# Fitting a helical minibinder to a C39 peptidase domain

This site posed a mixed chemical problem: aromatic rings and small nonpolar residues lay among acidic side chains, many of them on loops. A binder had to cover the greasy surfaces while leaving charges and backbone groups either paired or in water. The target was a peptidase C39 domain-containing protein from an Anaerolineae bacterium.

Target sequence: MPDLLLPVRHLHQTSEASCLAACARTVLTYADDSRSEKALMALLDVDPAFGAPASRLLRLSRWGYQVDYDSFSLPLLRASLVRNIPPIVLIKTGFLTYWTENAAHACVLVGLDETSAFVNDPWLSSGPQAISLVEFMAAWAEMDYLAAMIYRVS

Starting binder, 63 residues: MSEKAKKALEEQKKLAKDWIKFGGSSEDLEKKLENVAEKYNLSEEEIKEAWKSLMPSYFGIKQ

This is the structural model for those sequences.
């Protein structure tokens, strides 16, 4: 199979607590629904001290989206990319060489190949960021393989 | 960090992970984290150290 890399625009989070809102904005922008991070932060009720639980992505149903939020597998992430739906993944950053902190964090998975995952990490000013698949799988396992797939049902 | 503070932090990390997975208000999470600190009879300085270990990560800027 050819390598999967979706042309998802990288968006940088505006505050330390807004990674989930930035990821949601990234996915919606890719689906031609341009919203501000502020609008996403309001929808998700982002707390400046605590952020937001990832399950609040389900509130996107108020804007007409279906949200599949669960523990997944690598083949299911690959299937989502094939369907042109970049998943939001939850990771522990301490397994990633480009992070110095060990945080629960949200990234947008935009590509996969045999050795690497490619993410738009809203902590970074640019993307995609390549992560070795071994590191990605460890980081994702620490968050129970949680991911969200967000799409319109017309 | 003391042994009891390390155990408290482990419980607090599990509570934070559950909150991320299942949701709830930030006030409810804060109360649960405080209850763990009381359970282990943490000093004020042990509480600050434990919360510093949870922050600034996913939980924002609270110090």
């Amino acid at each position: 199979m050819p390598d999967l890399l979706l042309p998802v625009r990288h968006l940088h989070q505006t505050s330390e607590a807004s990674c989930l809102a930035a990821c949601a904005r990234t996915v919606l922008t890719y689906a031609d629904d341009s919203r501000s991070e502020k609008a996403l932060m309001a929808l998700l009720d982002v707390d400046p001290a605590f952020g937001a639980p990832a399950s609040r992505l389900l509130r996107l149903s108020r804007w007409g989206y279906q949200v599949d939020y669960d523990s997944f597998s690598l083949p299911l992430l690959r299937a989502s990319l094939v369907r042109n739906i970049p998943p939001i993944v939850l990771i522990k950053t301490g397994f990633l060489t480009y992070w110095t902190e060990n945080a629960a964090h949200a990234c947008v998975l935009v590509g996969l190949d045999e050795t690497s995952a490619f993410v738009n990490d809203p902590w970074l000013s640019s993307g995609p960021q390549a992560i070795s698949l071994v590191e990605f799988m460890a980081a994702w396992a620490e968050m129970d393989y949680l991911a969200a797939m967000i799409y319109r049902v017309s | 960090m003391s042994e009891k503070a390390k155990k408290a932090l482990e419980e607090q990390k599990k509570l934070a992970k559950d909150w991320i997975k299942f949701g709830g208000s930030s006030e409810d999470l804060e109360k649960k984290l405080e209850n763990v600190a009381e359970k282990y009879n943490l000093s004020e300085e042990e509480i600050k150290e434990a919360w510093k270990s949870l922050m600034p990560s996913y939980f924002g800027i609270k110090q």

All structures and binding outcomes here were computational estimates, and none was measured.

Target residues are always labelled as such; all others belong to the binder. At the start, Trp19 in the first helix rested on target Phe50, Ala52 and Pro53, Ile20 formed a backbone hydrogen bond with target Ala54, and Lys17 and Lys21 made salt bridges to target Asp144. In the following loop, Gly23 and Gly24 hydrogen-bonded to target Ser55 and Arg56. Ser26, Leu29 and Glu30 in the second helix, with Met55 in the third, gathered around target Phe50. Each step made replacements in the working design, the best one up to that point.

## Step 1: Tyrosine for Trp19, phenylalanine for Tyr58

Tyrosine in place of Trp19, with phenylalanine in place of Tyr58, ranked about level with the start. Tyr19 kept target Phe50 and Pro53 but lost target Ala52. In the C-terminal tail, Phe58 settled against target Phe50, which Tyr58 had only grazed. The binder shifted, bringing Pro56 to target Ala104 and Phe59 to target Cys19 and Ala54, while Gly23 lost its hydrogen bond. Gains and losses may have cancelled, and the pair was not kept.

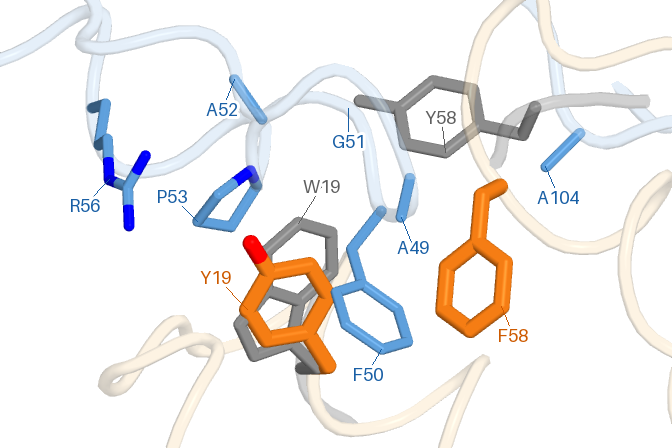
Tyrosine in place of Trp19 and phenylalanine in place of Tyr58 near target Phe50 and Pro53, with old side chains gray, new ones orange and target residues blue. Only one of the repeated predictions is pictured each time, with dashes for its possible hydrogen bonds; the description keeps to bonds found in a majority of the models.

## Step 2: Glutamine for Glu30

Glutamine in place of Glu30 left the ranking essentially unchanged. The neutral amide lay against target Phe50 just as the similarly shaped carboxylate had. The starting sequence remained the working design.

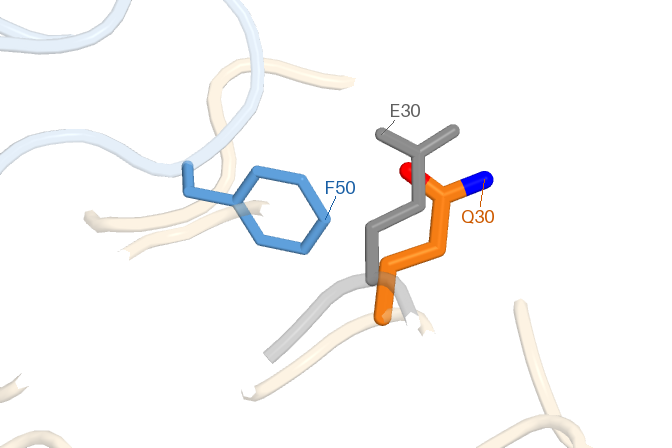
Glutamine in place of Glu30 beside target Phe50.

## Step 3: Tryptophan for Gly23

Tryptophan in place of Gly23 underperformed in silico and was dropped. The glycine backbone had bonded to target Ser55, whereas the variant could not be placed reliably on the target. This short loop may have lacked room for an indole, or needed glycine's backbone freedom.

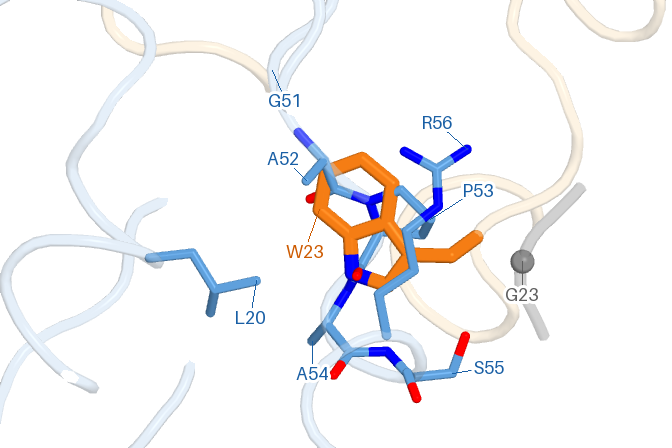
Tryptophan in place of Gly23, overlaid on the earlier pose near target Ala54, Ser55 and Arg56.

## Step 4: Phenylalanine for Tyr58, valine for Gly60

Phenylalanine in place of Tyr58, with valine in place of Gly60, was far superior by the score and gave the new working design. Phe58 turned a glancing contact with target Phe50 into proper packing. Gly60 had lacked a steady partner, but valine's branched side chain reached target Glu16, Ala17 and Phe50. As the binder shifted, Pro56 gained a backbone hydrogen bond with target Ala104 and Phe59 met target Cys19 and Ala54, at the cost of some Lys17 and Ser26 contacts.

The same Pro56 and Phe59 contacts had appeared in step 1, suggesting that Phe58 encouraged the shift. Valine plausibly added useful nonpolar burial, but neither replacement was tested alone.

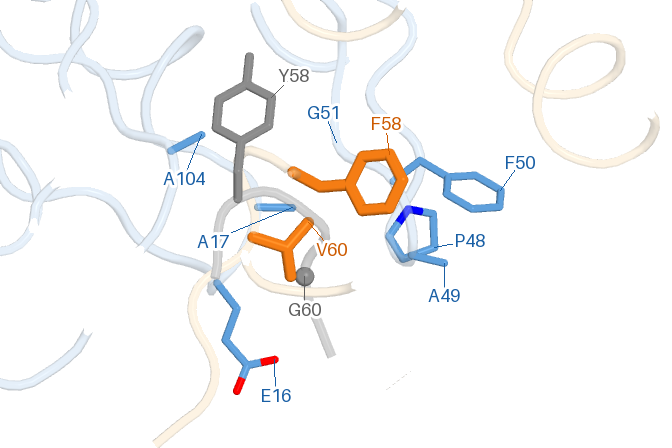
Phenylalanine in place of Tyr58 and valine in place of Gly60, with target Glu16, Ala17 and Phe50.

## Step 5: Histidine for Ser57

With histidine in place of Ser57, the variant roughly tied with the working design and was not adopted. At the end of the third helix, both residues only brushed target Lys92 and Ala104, so the larger ring found no new partner.

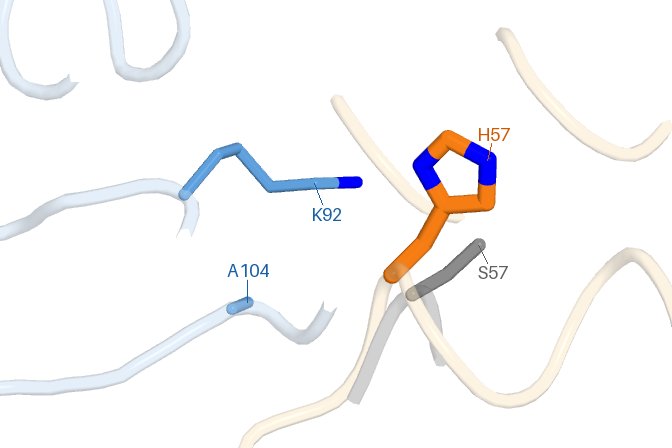
Histidine in place of Ser57 near target Lys92 and Ala104.

## Step 6: Threonine for Ile20, glutamate for Leu29

Threonine in place of Ile20, together with glutamate in place of Leu29, ranked far worse. Ile20 had bonded to the backbone of target Ala54 and Leu29 had covered target Phe50, but the variant yielded no trustworthy binding arrangement. Both replacements made nonpolar positions more polar, and a carboxylate would be costly to bury against a phenyl ring. Either could have been responsible, and both were discarded.

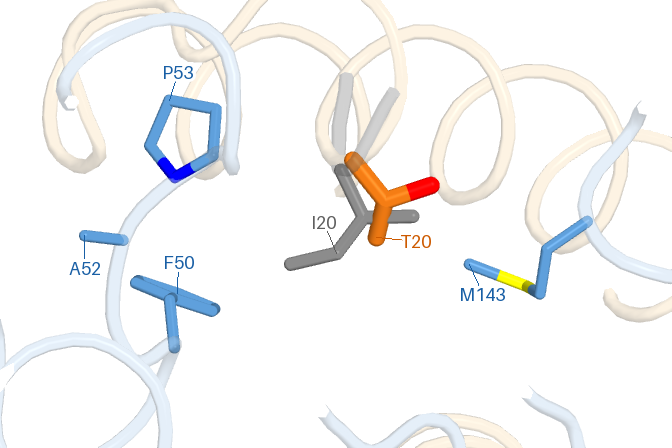
Threonine in place of Ile20, superposed on the earlier pose near target Ala52, Pro53 and Met143.

## Step 7: Leucine for Ile20, tyrosine for Phe59

Leucine in place of Ile20 and tyrosine in place of Phe59 were together far inferior by the score and were not kept. Leu20 touched target Ala104 but lost the backbone bond to target Ala54. Phe59 had occupied a pocket lined by target Cys19, Ala54, Leu90, Ala104, His105 and Met143; Tyr59 exchanged target Ala54 and Leu90 for target Ala52 and Pro53. A hydroxyl may have sat poorly in this largely nonpolar pocket, although leucine could also have displaced the ring.

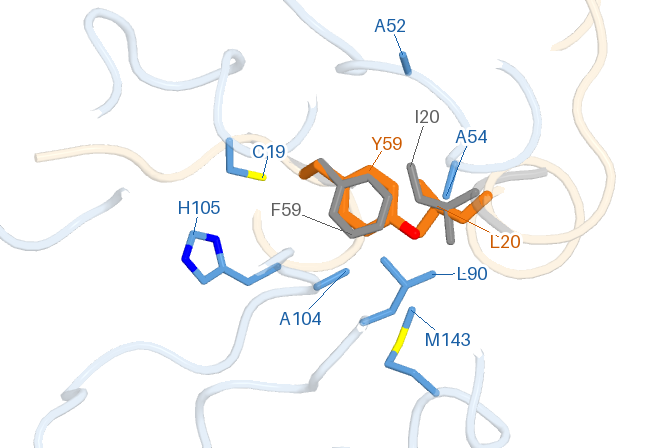
Tyrosine in place of Phe59 and leucine in place of Ile20, among target Cys19, Ala54, Leu90 and His105.

## Step 8: Tyrosine for Pro56, tryptophan for Ile61

The working design outperformed, in silico, a variant with tyrosine in place of Pro56 and tryptophan in place of Ile61. Pro56 had made backbone bonds to target Lys92 and Ala104, whereas Tyr56 merely skimmed target Asn102 and Ala103. Trp61 stayed on target Glu16, His105 and Trp123 but left target Trp99. Phe58 and Phe59 also lost packing, so the added bulk probably unseated the tail. New contacts from the first two helices did not compensate, and the pair was set aside.

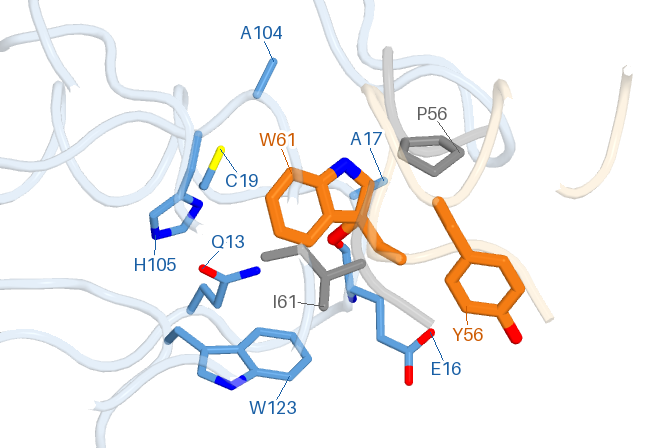
Tryptophan in place of Ile61 and tyrosine in place of Pro56, with target Glu16, Ala104, His105 and Trp123.

## Step 9: Valine for Trp19, aspartate for Ser25

Valine in place of Trp19, with aspartate in place of Ser25, underperformed badly in silico and was rejected. No dependable pose emerged. Valine probably could not span target Phe50, Ala52 and Pro53 as the broad indole had. Ser25 had only marginal contact with target Arg56, but a new charge in that loop could also have contributed.

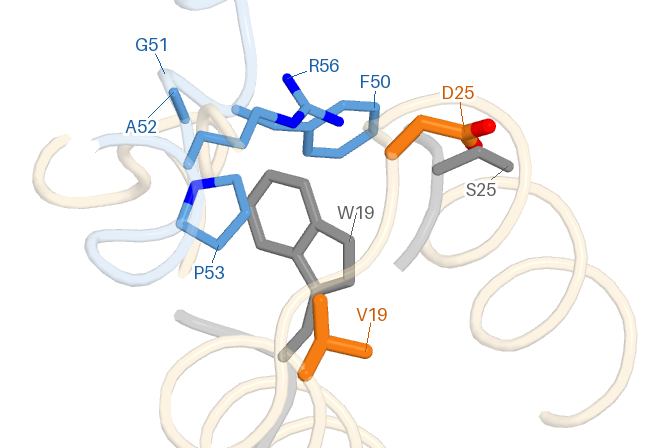
Valine in place of Trp19 and aspartate in place of Ser25, laid over the earlier pose beside target Phe50, Pro53 and Arg56.

## Step 10: Isoleucine for Leu29

Isoleucine in place of Leu29 was comparable by the score, leaving the working design unchanged. Either isomer offered an aliphatic surface to target Phe50. Elsewhere, Pro56 picked up target Ala103 while Phe59 lost target Met143.

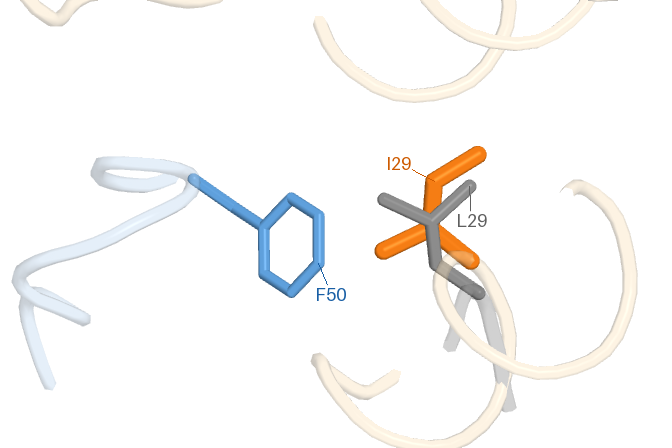
Isoleucine in place of Leu29 beside target Phe50.

## Step 11: Glycine for Phe59, arginine for Lys62

Glycine in place of Phe59, combined with arginine in place of Lys62, ranked worse and was dropped. Gly59 made a backbone bond with target Ala104, but all the ring's packing in the pocket disappeared, and Ile61 lost target His105. Arg62 preserved the lysine's salt bridge to target Glu16. The missing ring was therefore the likelier cause, though this step did not isolate it.

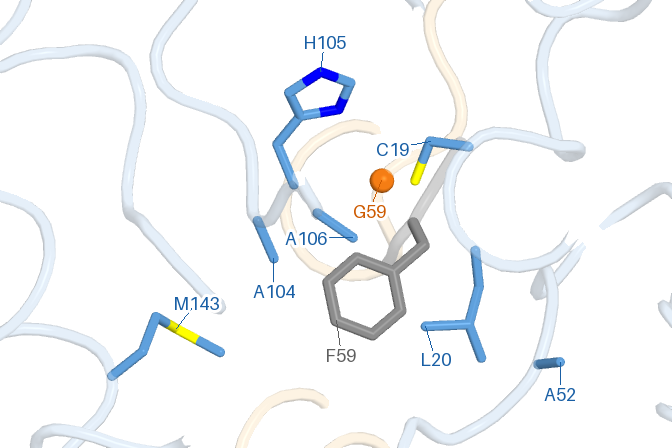
Glycine in place of Phe59 among target Cys19, Ala104, His105 and Met143.

## Step 12: Phenylalanine for Ile20

Phenylalanine in place of Ile20 proved far inferior by the score and was discarded. Phe20 retained the backbone bond with target Ala54 and added packing on target Leu90, Ala104, His105 and Met143. Those, however, were already partners of Phe59, which now lost target Ala54 and Leu90, while Pro56 lost its bond to target Ala104. The two rings apparently competed for one pocket, so enlarging position 20 came at the tail's expense.

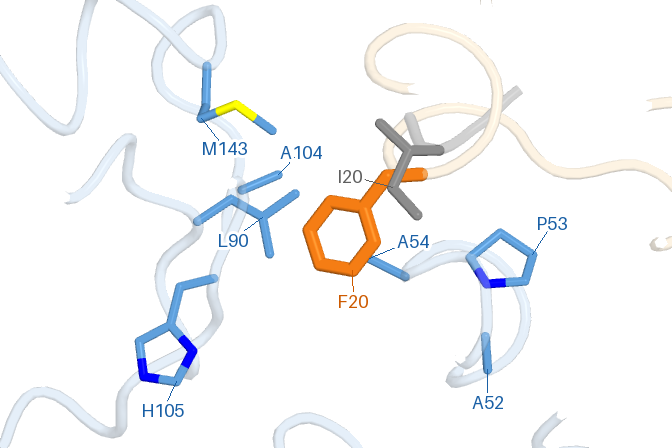
Phenylalanine in place of Ile20, with target Ala54, Leu90, His105 and Met143.

## Step 13: Valine for Ser57 and for Ile61

Putting valine in place of both Ser57 and Ile61 made the design rank far worse, and neither was kept. The variant had no reliable placement. Ser57 had scarcely met the target, whereas Ile61 had bonded to the backbone of target Glu16 and nestled among target Trp99, His105 and Trp123. Shortening it may have loosened that packing, or a β-branched residue at position 57 may have strained the helix end.

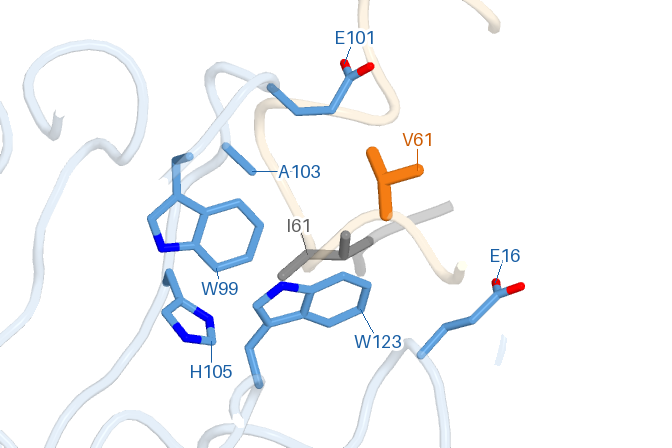
Valine in place of Ile61 near target Glu16, Trp99, His105 and Trp123.

## Step 14: Glutamine for Glu30

Glutamine in place of Glu30 outperformed the working design in silico and was carried forward. Both residues lay on target Phe50, so the contacts did not explain the gain. The same replacement had been neutral in step 2. Perhaps removing the charge mattered more once Phe58 and Val60 also enclosed that ring.

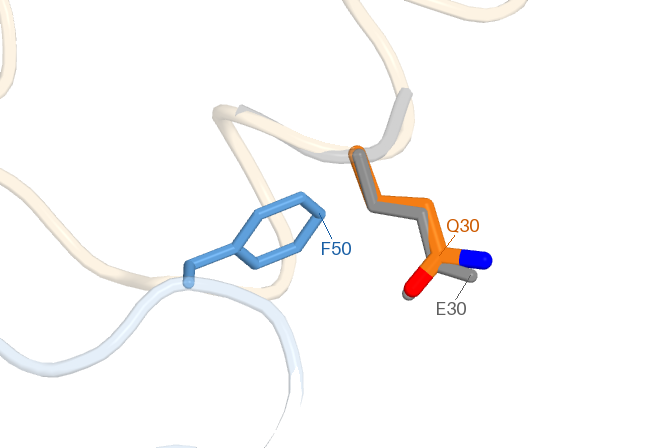
Glutamine in place of Glu30 next to target Phe50.

## Step 15: Histidine for Ser57

Histidine in place of Ser57 was inferior by the score, so serine stayed. Serine had grazed target Ala104, and histidine added only a faint touch on target Lys92. These contacts did not show why a replacement tolerated in step 5 now carried a cost.

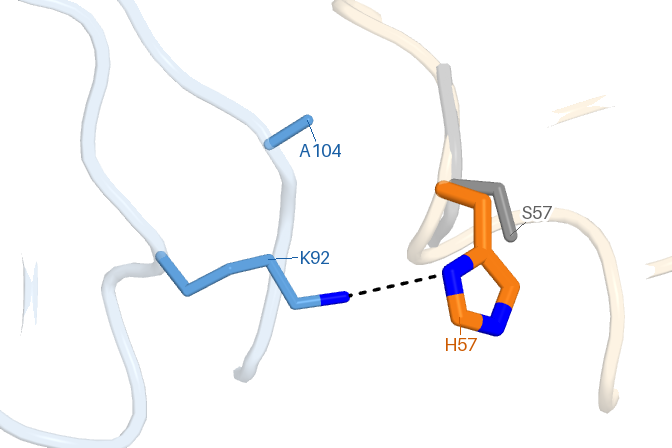
Histidine in place of Ser57 alongside target Lys92 and Ala104.

## Step 16: Leucine for Ile20

Leucine in place of Ile20, this time alone, ranked worse and was not retained. The backbone bond with target Ala54 survived, but Phe59 lost target Met143. As with phenylalanine here, the side chain's shape seemed to affect how the neighboring ring sat. Leucine may thus have accounted for part of the larger loss in step 7.

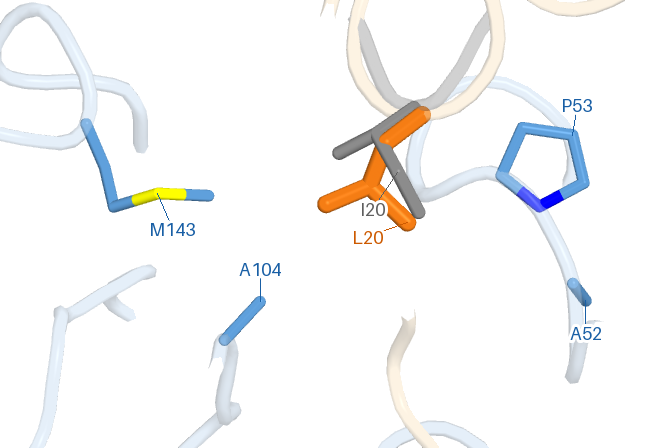
Leucine in place of Ile20 near target Pro53, Ala104 and Met143.

## Step 17: Methionine for Leu29, asparagine for Phe58

Methionine in place of Leu29, with asparagine in place of Phe58, underperformed by a wide margin in silico and was rejected. Both original residues had pressed against target Phe50, and the variant gave no credible pose. Trading a phenyl ring for a small polar amide was the more drastic change, but the flexible methionine could not be ruled out.

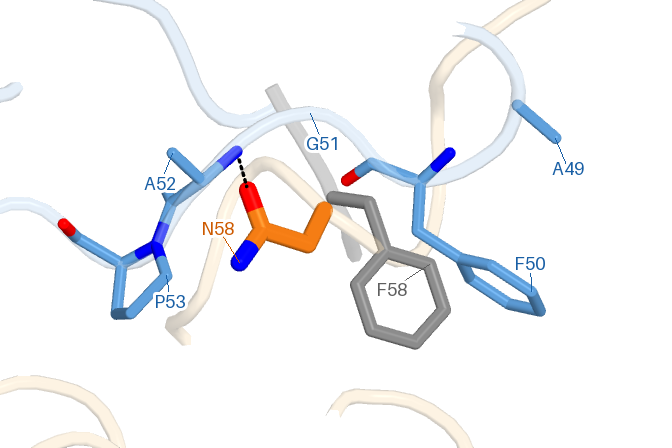
Asparagine in place of Phe58 beside target Ala49, Phe50 and Gly51.

## Step 18: Glutamine for Met55

Glutamine in place of Met55 was superior by the score and entered the working design. Although Met55 had touched target Phe50 at the start, it now had no consistent target contact, and neither did glutamine. The contacts left the gain unexplained; a polar, helix-friendly residue may simply have suited this spot on the third helix.

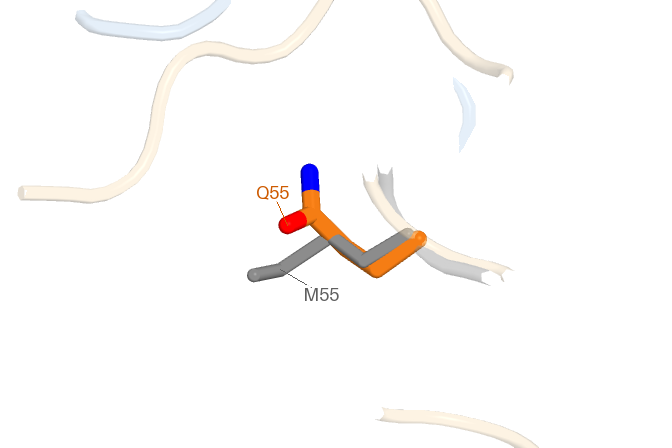
Glutamine in place of Met55, with no target residue near enough to be drawn.

## Step 19: Isoleucine for Leu29

Isoleucine in place of Leu29 again ranked about even with the working design. It preserved the packing on target Phe50, and Pro56 once more gained target Ala103 without evident benefit. Leucine was retained.

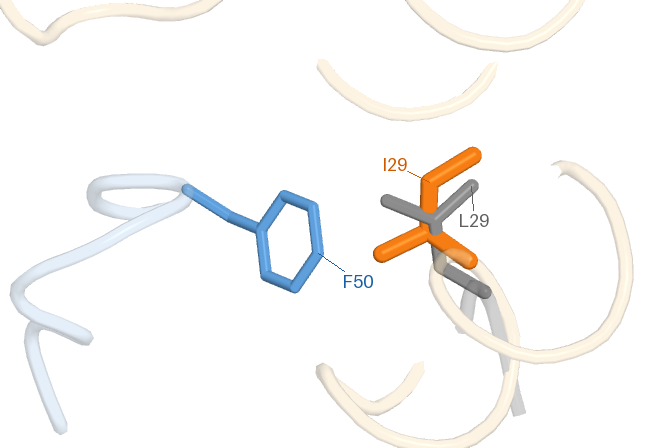
Isoleucine in place of Leu29, shown with target Phe50.

## The resulting design

The best design overall came from step 18 and ranked far better than the start. It carried glutamine in place of both Glu30 and Met55, phenylalanine in place of Tyr58 and valine in place of Gly60, and its interface was predicted with confidence.

Final sequence: MSEKAKKALEEQKKLAKDWIKFGGSSEDLQKKLENVAEKYNLSEEEIKEAWKSLQPSFFVIKQ

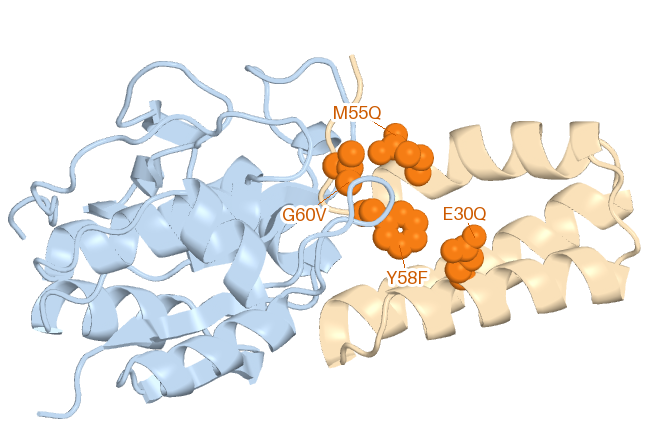
The whole final complex, with the target pale blue, the binder pale orange and side chains that differ from the start as orange spheres.

## What this target wants from a binder

The predictions favored an uncharged, mostly nonpolar collar around target Phe50: a broad aromatic at binder position 19, leucine or isoleucine at 29, and the pair Phe58 and Val60, supported by Leu33 and Trp51. With that pair present, glutamine was preferred at 30, and then at 55, off the interface.

They also favored a closely seated tail, with the plain phenyl ring of Phe59 in the pocket by target Cys19, Leu90 and His105, and the aliphatic Ile61 against target Trp99 and Trp123. Isoleucine was the best residue tried at 20, probably because it left room for Phe59. Backbone hydrogen bonds from Ile20, Gly23, Gly24, Pro56 and Ile61 aligned the modelled chain. Lys17 and Lys21 paired with target Asp144, and Lys62 with target Glu16, although the need for those charges went untested.

The predictions argued against a bulky residue at 23, leucine or a competing ring at 20 and, once Gln30 was present, histidine at 57. Less directly, paired replacements warned against making the collar's hydrophobic residues smaller or polar, and against resizing positions 56, 59 or 61. Extra contacts were not favored when they displaced the tail's existing ones.